A minibinder against a Microvirga glutathione S-transferase family protein

The chemical problem at this site was to cover greasy side chains without stranding their polar neighbours. The target, a glutathione S-transferase family protein from Microvirga, presented helices and loops on which leucine, valine and aromatic rings lay among serines, glutamines and arginines. Every structure and binding outcome here was predicted by computer, and none was measured.

Target sequence: MVGTTWWSEDRFEQADVLSWISFQQSSLMLPLAQLRLHRARHPHRFVDPQMVKGWEQQAGQALGCLNDRLSELSDSDWLATAGHPSVADVVVYPYTRLARIGGIDLEVMPAVGKWLQRFESLPNYSPLIPGHPELNESTVEML

Starting binder sequence: MSEDEKAIEEFDESFKPKDFMDYFGFVYARAGKEEAEERLLRKIEKHPPSPEEIKKSAKDFALLH

The predicted pose of the binder on its target:
Amino acid sequence: MVGTTWWSEDRFEQADVLSWISFQQSSLMLPLAQLRLHRARHPHRFVDPQMVKGWEQQAGQALGCLNDRLSELSDSDWLATAGHPSVADVVVYPYTRLARIGGIDLEVMPAVGKWLQRFESLPNYSPLIPGHPELNESTVEML
Amino acid sequence: MSEDEKAIEEFDESFKPKDFMDYFGFVYARAGKEEAEERLLRKIEKHPPSPEEIKKSAKDFALLH
Repeated sequence: MVGTTWWSEDRFEQADVLSWISFQQSSLMLPLAQLRLHRARHPHRFVDPQMVKGWEQQAGQALGCLNDRLSELSDSDWLATAGHPSVADVVVYPYTRLARIGGIDLEVMPAVGKWLQRFESLPNYSPLIPGHPELNESTVEML
Repeated sequence: MSEDEKAIEEFDESFKPKDFMDYFGFVYARAGKEEAEERLLRKIEKHPPSPEEIKKSAKDFALLH
């Protein structure tokens, strides 16, 4: 068993890991990073409301896709690998966990929520933002 | 050689496993998905990142970008 590795010797699982890294780059990163930038880091900078709507739409589609895939997993499986997490989970986790800071309601995606809790129960887990429990905190500001 | 190819080769020379998400994003933006996946696979095979390096890279990337 390669049980402590975040990788896999199975070529199909390797391809799935790389595909999830690409999903992070192509589908999650841009809309979620822009929403965090707009709603938390630089809330006073003007942004066209139509761009914000577009980012919310893109984020909803990407997180919905993630939720659908996670809904298909058995209790022991992870995004790309059976029985153990991989680079795929580690890479997809931060943007997904921080989506609340961009104003996205994760409660409407229950499989995402379950997966986040599983990830946060892993050995040696540490919070993404020191001093802030990522599970319930939002920095979305009233503007 | 294009400026993008030169930049990718410069990052190849300085690559460290803890920077794998920055590397992937850098190649993805300049050469596309397939090249980024192929190059990252080769990097992982040659320089397997530790679990701590993977976690640090993913966290730092998400908090920066």

The 65-residue starting binder served as the first working design, and each candidate was made from, and compared with, the working design of the moment.

With S50T and K55Q in place, the target was predicted to be engaged better. Binder position 50, in a loop, made no lasting contact as either serine or threonine. On helix 4, Lys55 had hydrogen-bonded to the backbone of target Asn124. Gln55 kept that bond, added one to the backbone of target Ser126 and leaned against target Val90. An amide can both donate and accept hydrogen bonds, which may suit this exposed backbone, although neither mutation was tested alone. Both entered the working design.

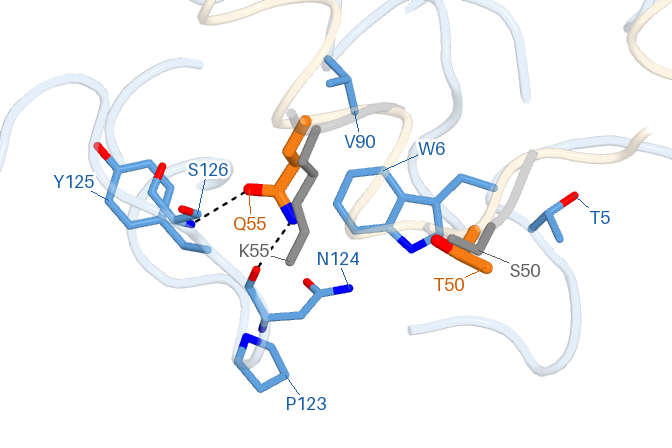
K55Q and S50T near target Trp6, Val90, Asn124 and Ser126, with old side chains gray, new ones orange and target residues blue. Each close-up shows one of several predicted models, with close polar atoms joined by dashes; only those that persist from model to model count as bonds in the text.

At first look, P48K seemed to help predicted binding. Neither proline nor lysine at this binder loop position held on to the target, but binder Leu40 gained a contact with target Ile21. Removing a rigid proline may have let the helices settle differently. Lys48 was carried forward.

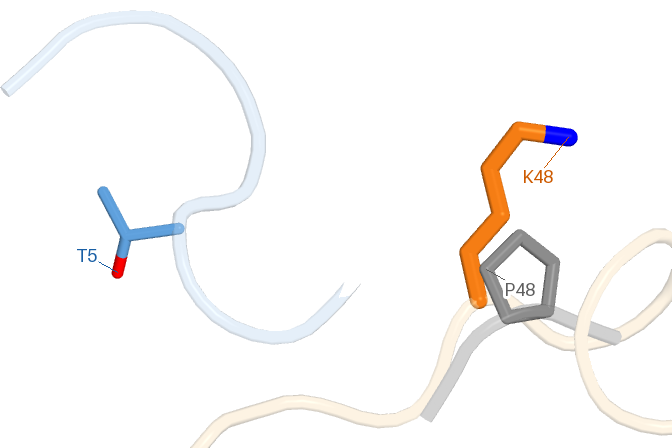
P48K near target Thr5.

With L64S, the binder was expected to bind about as tightly. Near the end of binder helix 4, neither residue made a persistent target contact, so there was probably little to lose. Leu64 stayed.

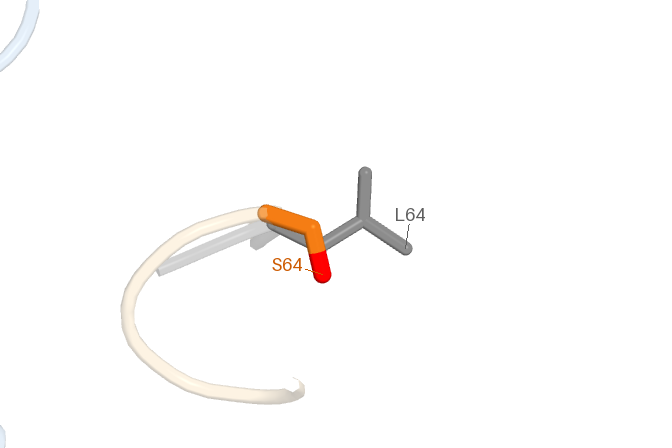
L64S, with no target residue close enough to be drawn.

Here M21T and E37D sharply lowered predicted binding, and no reliable binding arrangement emerged. Binder Met21, on helix 2, had covered target Ile21 and Val91, while Glu37, on helix 3, had touched target Leu18 and hydrogen-bonded to Ser22. Both replacements were shorter and may have fallen out of reach, but their effects could not be separated. The pair was dropped.

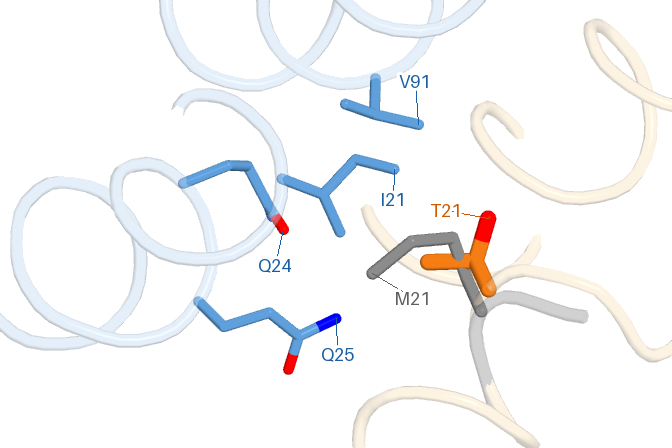
M21T beside target Ile21, Gln24, Gln25 and Val91.

F61I rendered the binder far less potent in the prediction. Phe61, on binder helix 4, had rested against target Met29 and Tyr95. Isoleucine still touched Tyr95 and made a backbone hydrogen bond to it, but missed Met29. Binder Phe20 also lost target Val91, and binder Gln55 lost its hydrogen bonds. The broad ring apparently filled a space that a smaller, branched side chain could not, and it was retained.

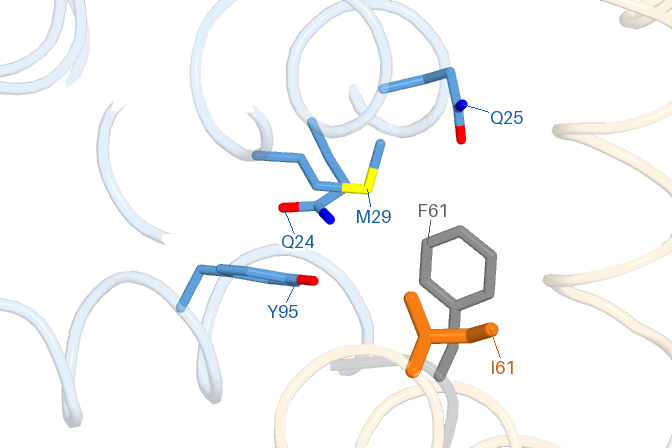
F61I beside target Gln24, Gln25, Met29 and Tyr95.

With K33R in place, the modelled binder engaged the target about as well as the working design. On binder helix 3, arginine preserved lysine's contact with target Ser22 and added a hydrogen bond to Ser19, while binder Ile54 lost target Trp6. The extra bond brought no net benefit, perhaps because water serves such polar groups equally well. Lys33 stayed.

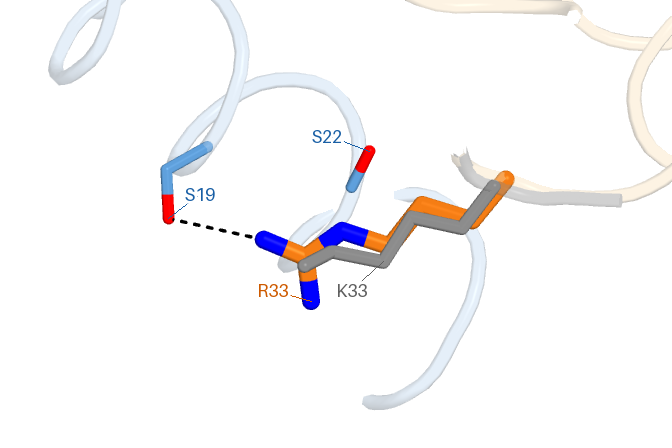
K33R beside target Ser19 and Ser22.

A58Q appeared to hurt predicted binding badly, leaving no trustworthy pose. Ala58, on binder helix 4, had sat against target Val90 and Val91. Glutamine was probably too large and polar for that close, greasy fit, and it was rejected.

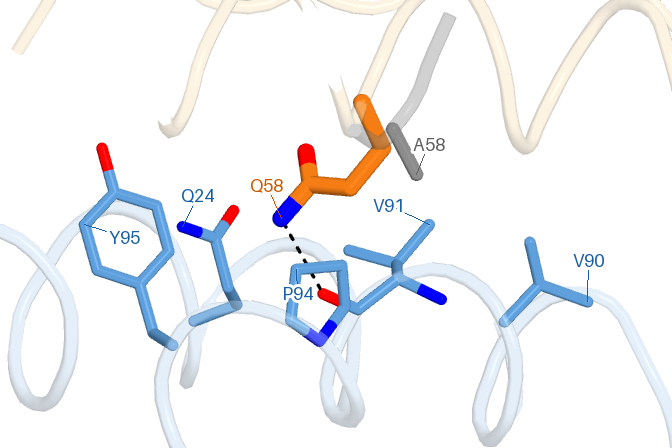
A58Q among target Val90, Val91, Pro94 and Tyr95.

With F20E and P51I, the binder was expected to bind far less tightly and could not be placed with confidence. Binder Phe20, on helix 2, had covered target Val87 and Val91, and Pro51, on helix 4, had met target Trp6. Burying a carboxylate against valines seemed the likelier cost, though the proline mutation could have contributed. Neither was kept.

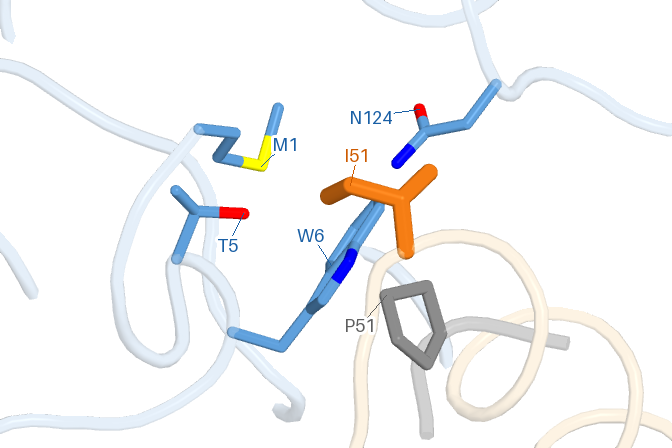
P51I, laid onto the earlier design's pose, near target Thr5, Trp6 and Asn124.

Here A62Y kept predicted binding about steady. Ala62, on binder helix 4, had touched target Pro94 and Tyr95 and hydrogen-bonded through its backbone to Arg36. Tyrosine preserved all this, added a side-chain hydrogen bond to Arg36, and lay against both that arginine and target Leu98. Binder Phe61 and His65 also gained contacts. There was evidently room for a ring, but the larger footprint brought no clear advantage, so Ala62 stayed.

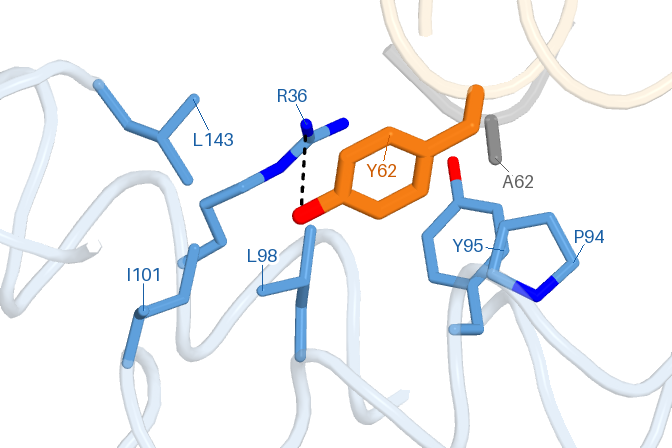
A62Y among target Arg36, Pro94, Tyr95 and Leu98.

G25A and L40I together made the binder more potent in the prediction. Binder position 25, on helix 2, only grazed target Gln25 before and after, and Ile40, on helix 3, touched target Leu18 and Ile21 more lightly than leucine had. Binder Phe20 shifted from target Val91 to Ile21 and binder Pro51 gained target Thr5, while other contacts lapsed. These changes did not explain the gain. Alanine may have steadied the helix better than flexible glycine, but neither mutation was isolated. Both joined the working design.

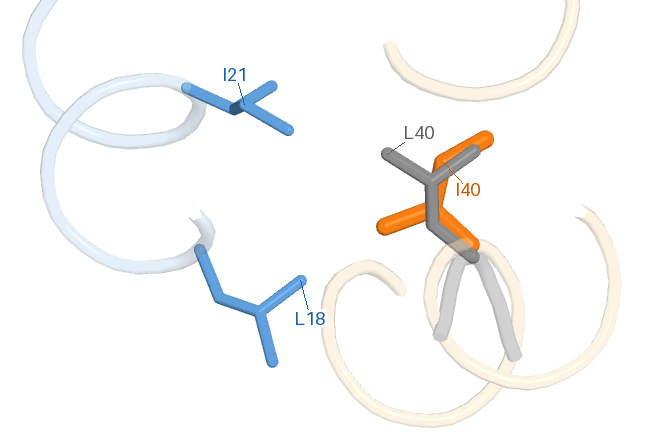
L40I beside target Leu18 and Ile21.

With P51Q and I54L in place, predicted engagement matched that of the working design. On binder helix 4, Gln51 gave up proline's contacts with target Thr4 and Thr5, kept Trp6, and reached Asn124 and the backbone of Pro123. Leu54 kept target Val87 but exchanged Val90 for Trp6, and binder Gln55 also lost Val90. Gains and losses may have cancelled, and the pair was set aside.

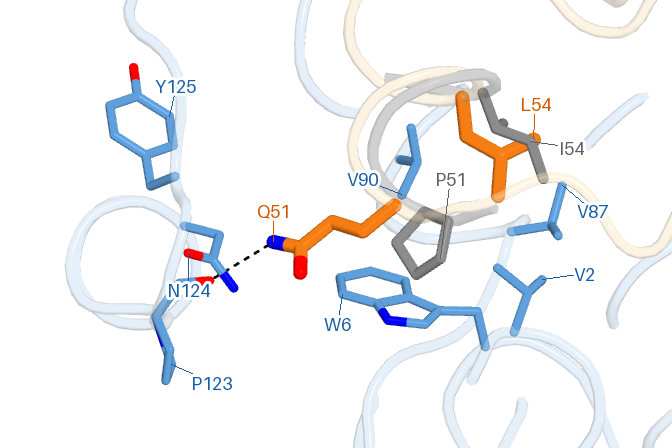
P51Q and I54L near target Trp6, Val87, Val90, Pro123 and Asn124.

The pair E37L and F61L seemed to hurt predicted binding severely. Binder Leu37 still touched target Leu18 and Ser22 but could not form glutamate's hydrogen bond. Binder Leu61 kept target Met29 but met Tyr95 only through a backbone hydrogen bond. New contacts from binder Ala58 and His65 came with losses elsewhere. The result echoed the earlier removal of the Phe61 ring, though either mutation could have been responsible. Both were discarded.

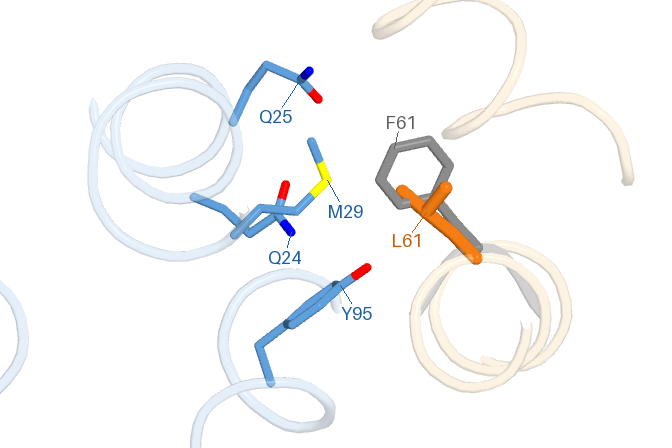
F61L beside target Gln24, Gln25, Met29 and Tyr95.

With K33E, binding was expected to be about as tight. Glutamate touched target Ser22 as lysine had, while binder Tyr28 lost that serine and binder Lys59 gained a hydrogen bond to target Ser126. Tolerance of a charge reversal suggested that charge mattered little at binder position 33. The working design was unchanged.

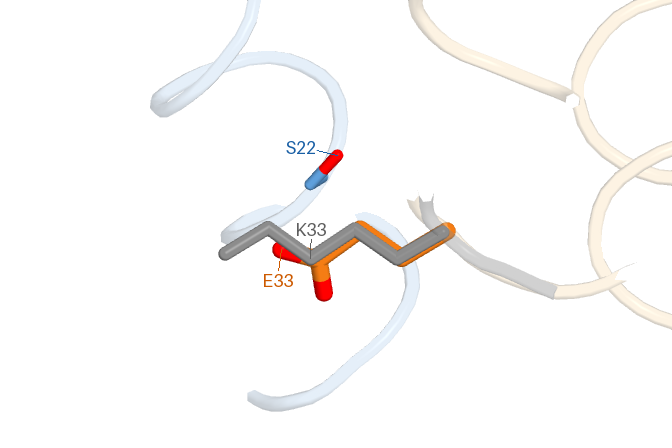
K33E beside target Ser22.

Here K33M and L64V lowered predicted binding. Binder Met33 still touched target Ser22, and binder Val64, like the leucine in the working design, only brushed target Arg41. Nearby contact changes largely resembled those with K33E and offered no clear explanation. An exposed methionine, or valine's poor fit to a helix, might have been the cost. Neither was adopted.

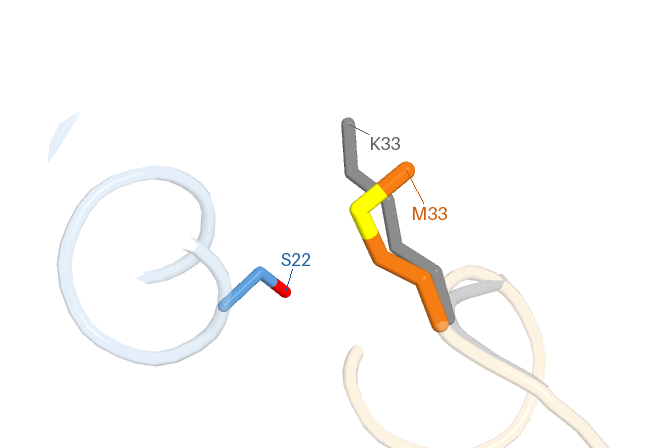
K33M beside target Ser22.

I44V and A58K left the modelled binder far less potent, with no dependable placement on the target. Ile44, on binder helix 3, had lain against target Trp7, and binder Ala58 against target Val90. Since glutamine alone at position 58 had been similarly damaging, crowding by the long, charged lysine was the likelier cause, and the effect of Val44 remained unknown. Both were dropped.

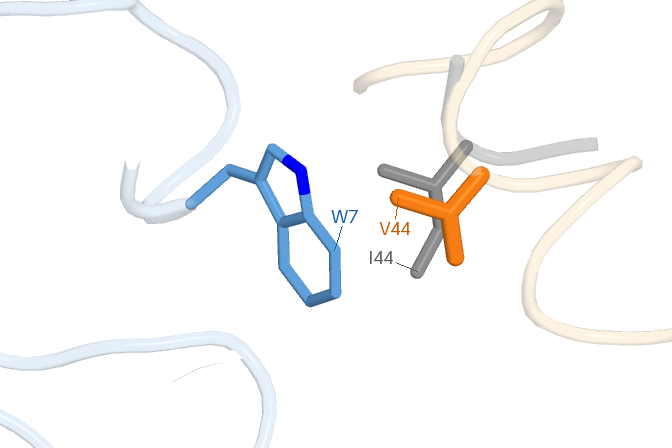
I44V, laid onto the earlier design's pose, beside target Trp7.

With A25P in place, the target was predicted to be engaged far worse. Proline pressed more closely against target Gln25 than alanine had, but binder Phe20 lost target Ile21, and binder Tyr28 and Lys33 both lost target Ser22. Proline lacks the backbone NH that a helix needs and probably distorted binder helix 2. Ala25 stayed.

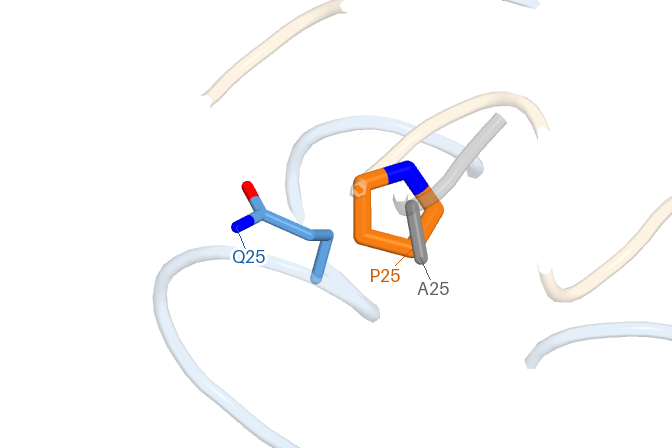
A25P beside target Gln25.

The best design overall therefore carried G25A, L40I, P48K, S50T and K55Q. It was predicted to bind far better than the starting binder, with a confidently modelled interface.

Final binder sequence: MSEDEKAIEEFDESFKPKDFMDYFAFVYARAGKEEAEERILRKIEKHKPTPEEIQKSAKDFALLH

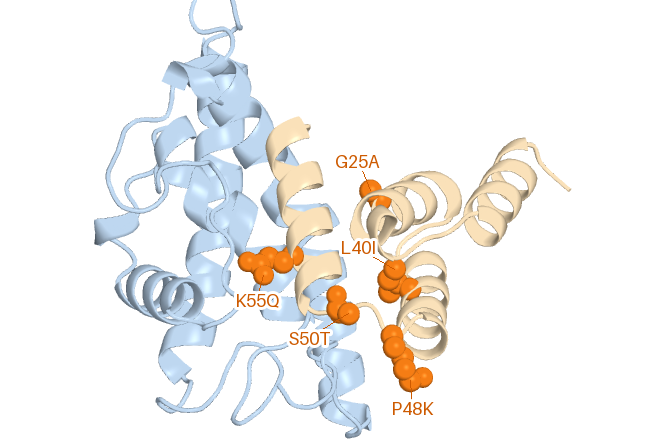
The whole final complex, with the target pale blue, the binder pale orange and side chains that differ from the start as orange spheres.

The predictions favored a hydrophobic centre with closely fitted side chains. The clearest preferences were a small alanine at binder position 58, against target Val90, and phenylalanine at 61, across target Met29 and Tyr95. Binder Phe20 and Met21 covered target Ile21, Val87 and Val91, and binder Glu37 hydrogen-bonded to target Ser22, though these three were changed only in pairs. Binder Phe24, Tyr28 and Leu41 also lined the interface but were never varied. At the rim, the favored design offered glutamine at binder position 55 to the backbone of target Asn124 and Ser126, while position 33 accepted either charge and 62 accepted alanine or tyrosine.

The predictions argued against long polar side chains at binder position 58, aliphatic replacements at 61, proline at 25 and, less certainly, a charge at 20. They favored preserving helix shape and a snug fit over simply adding contacts.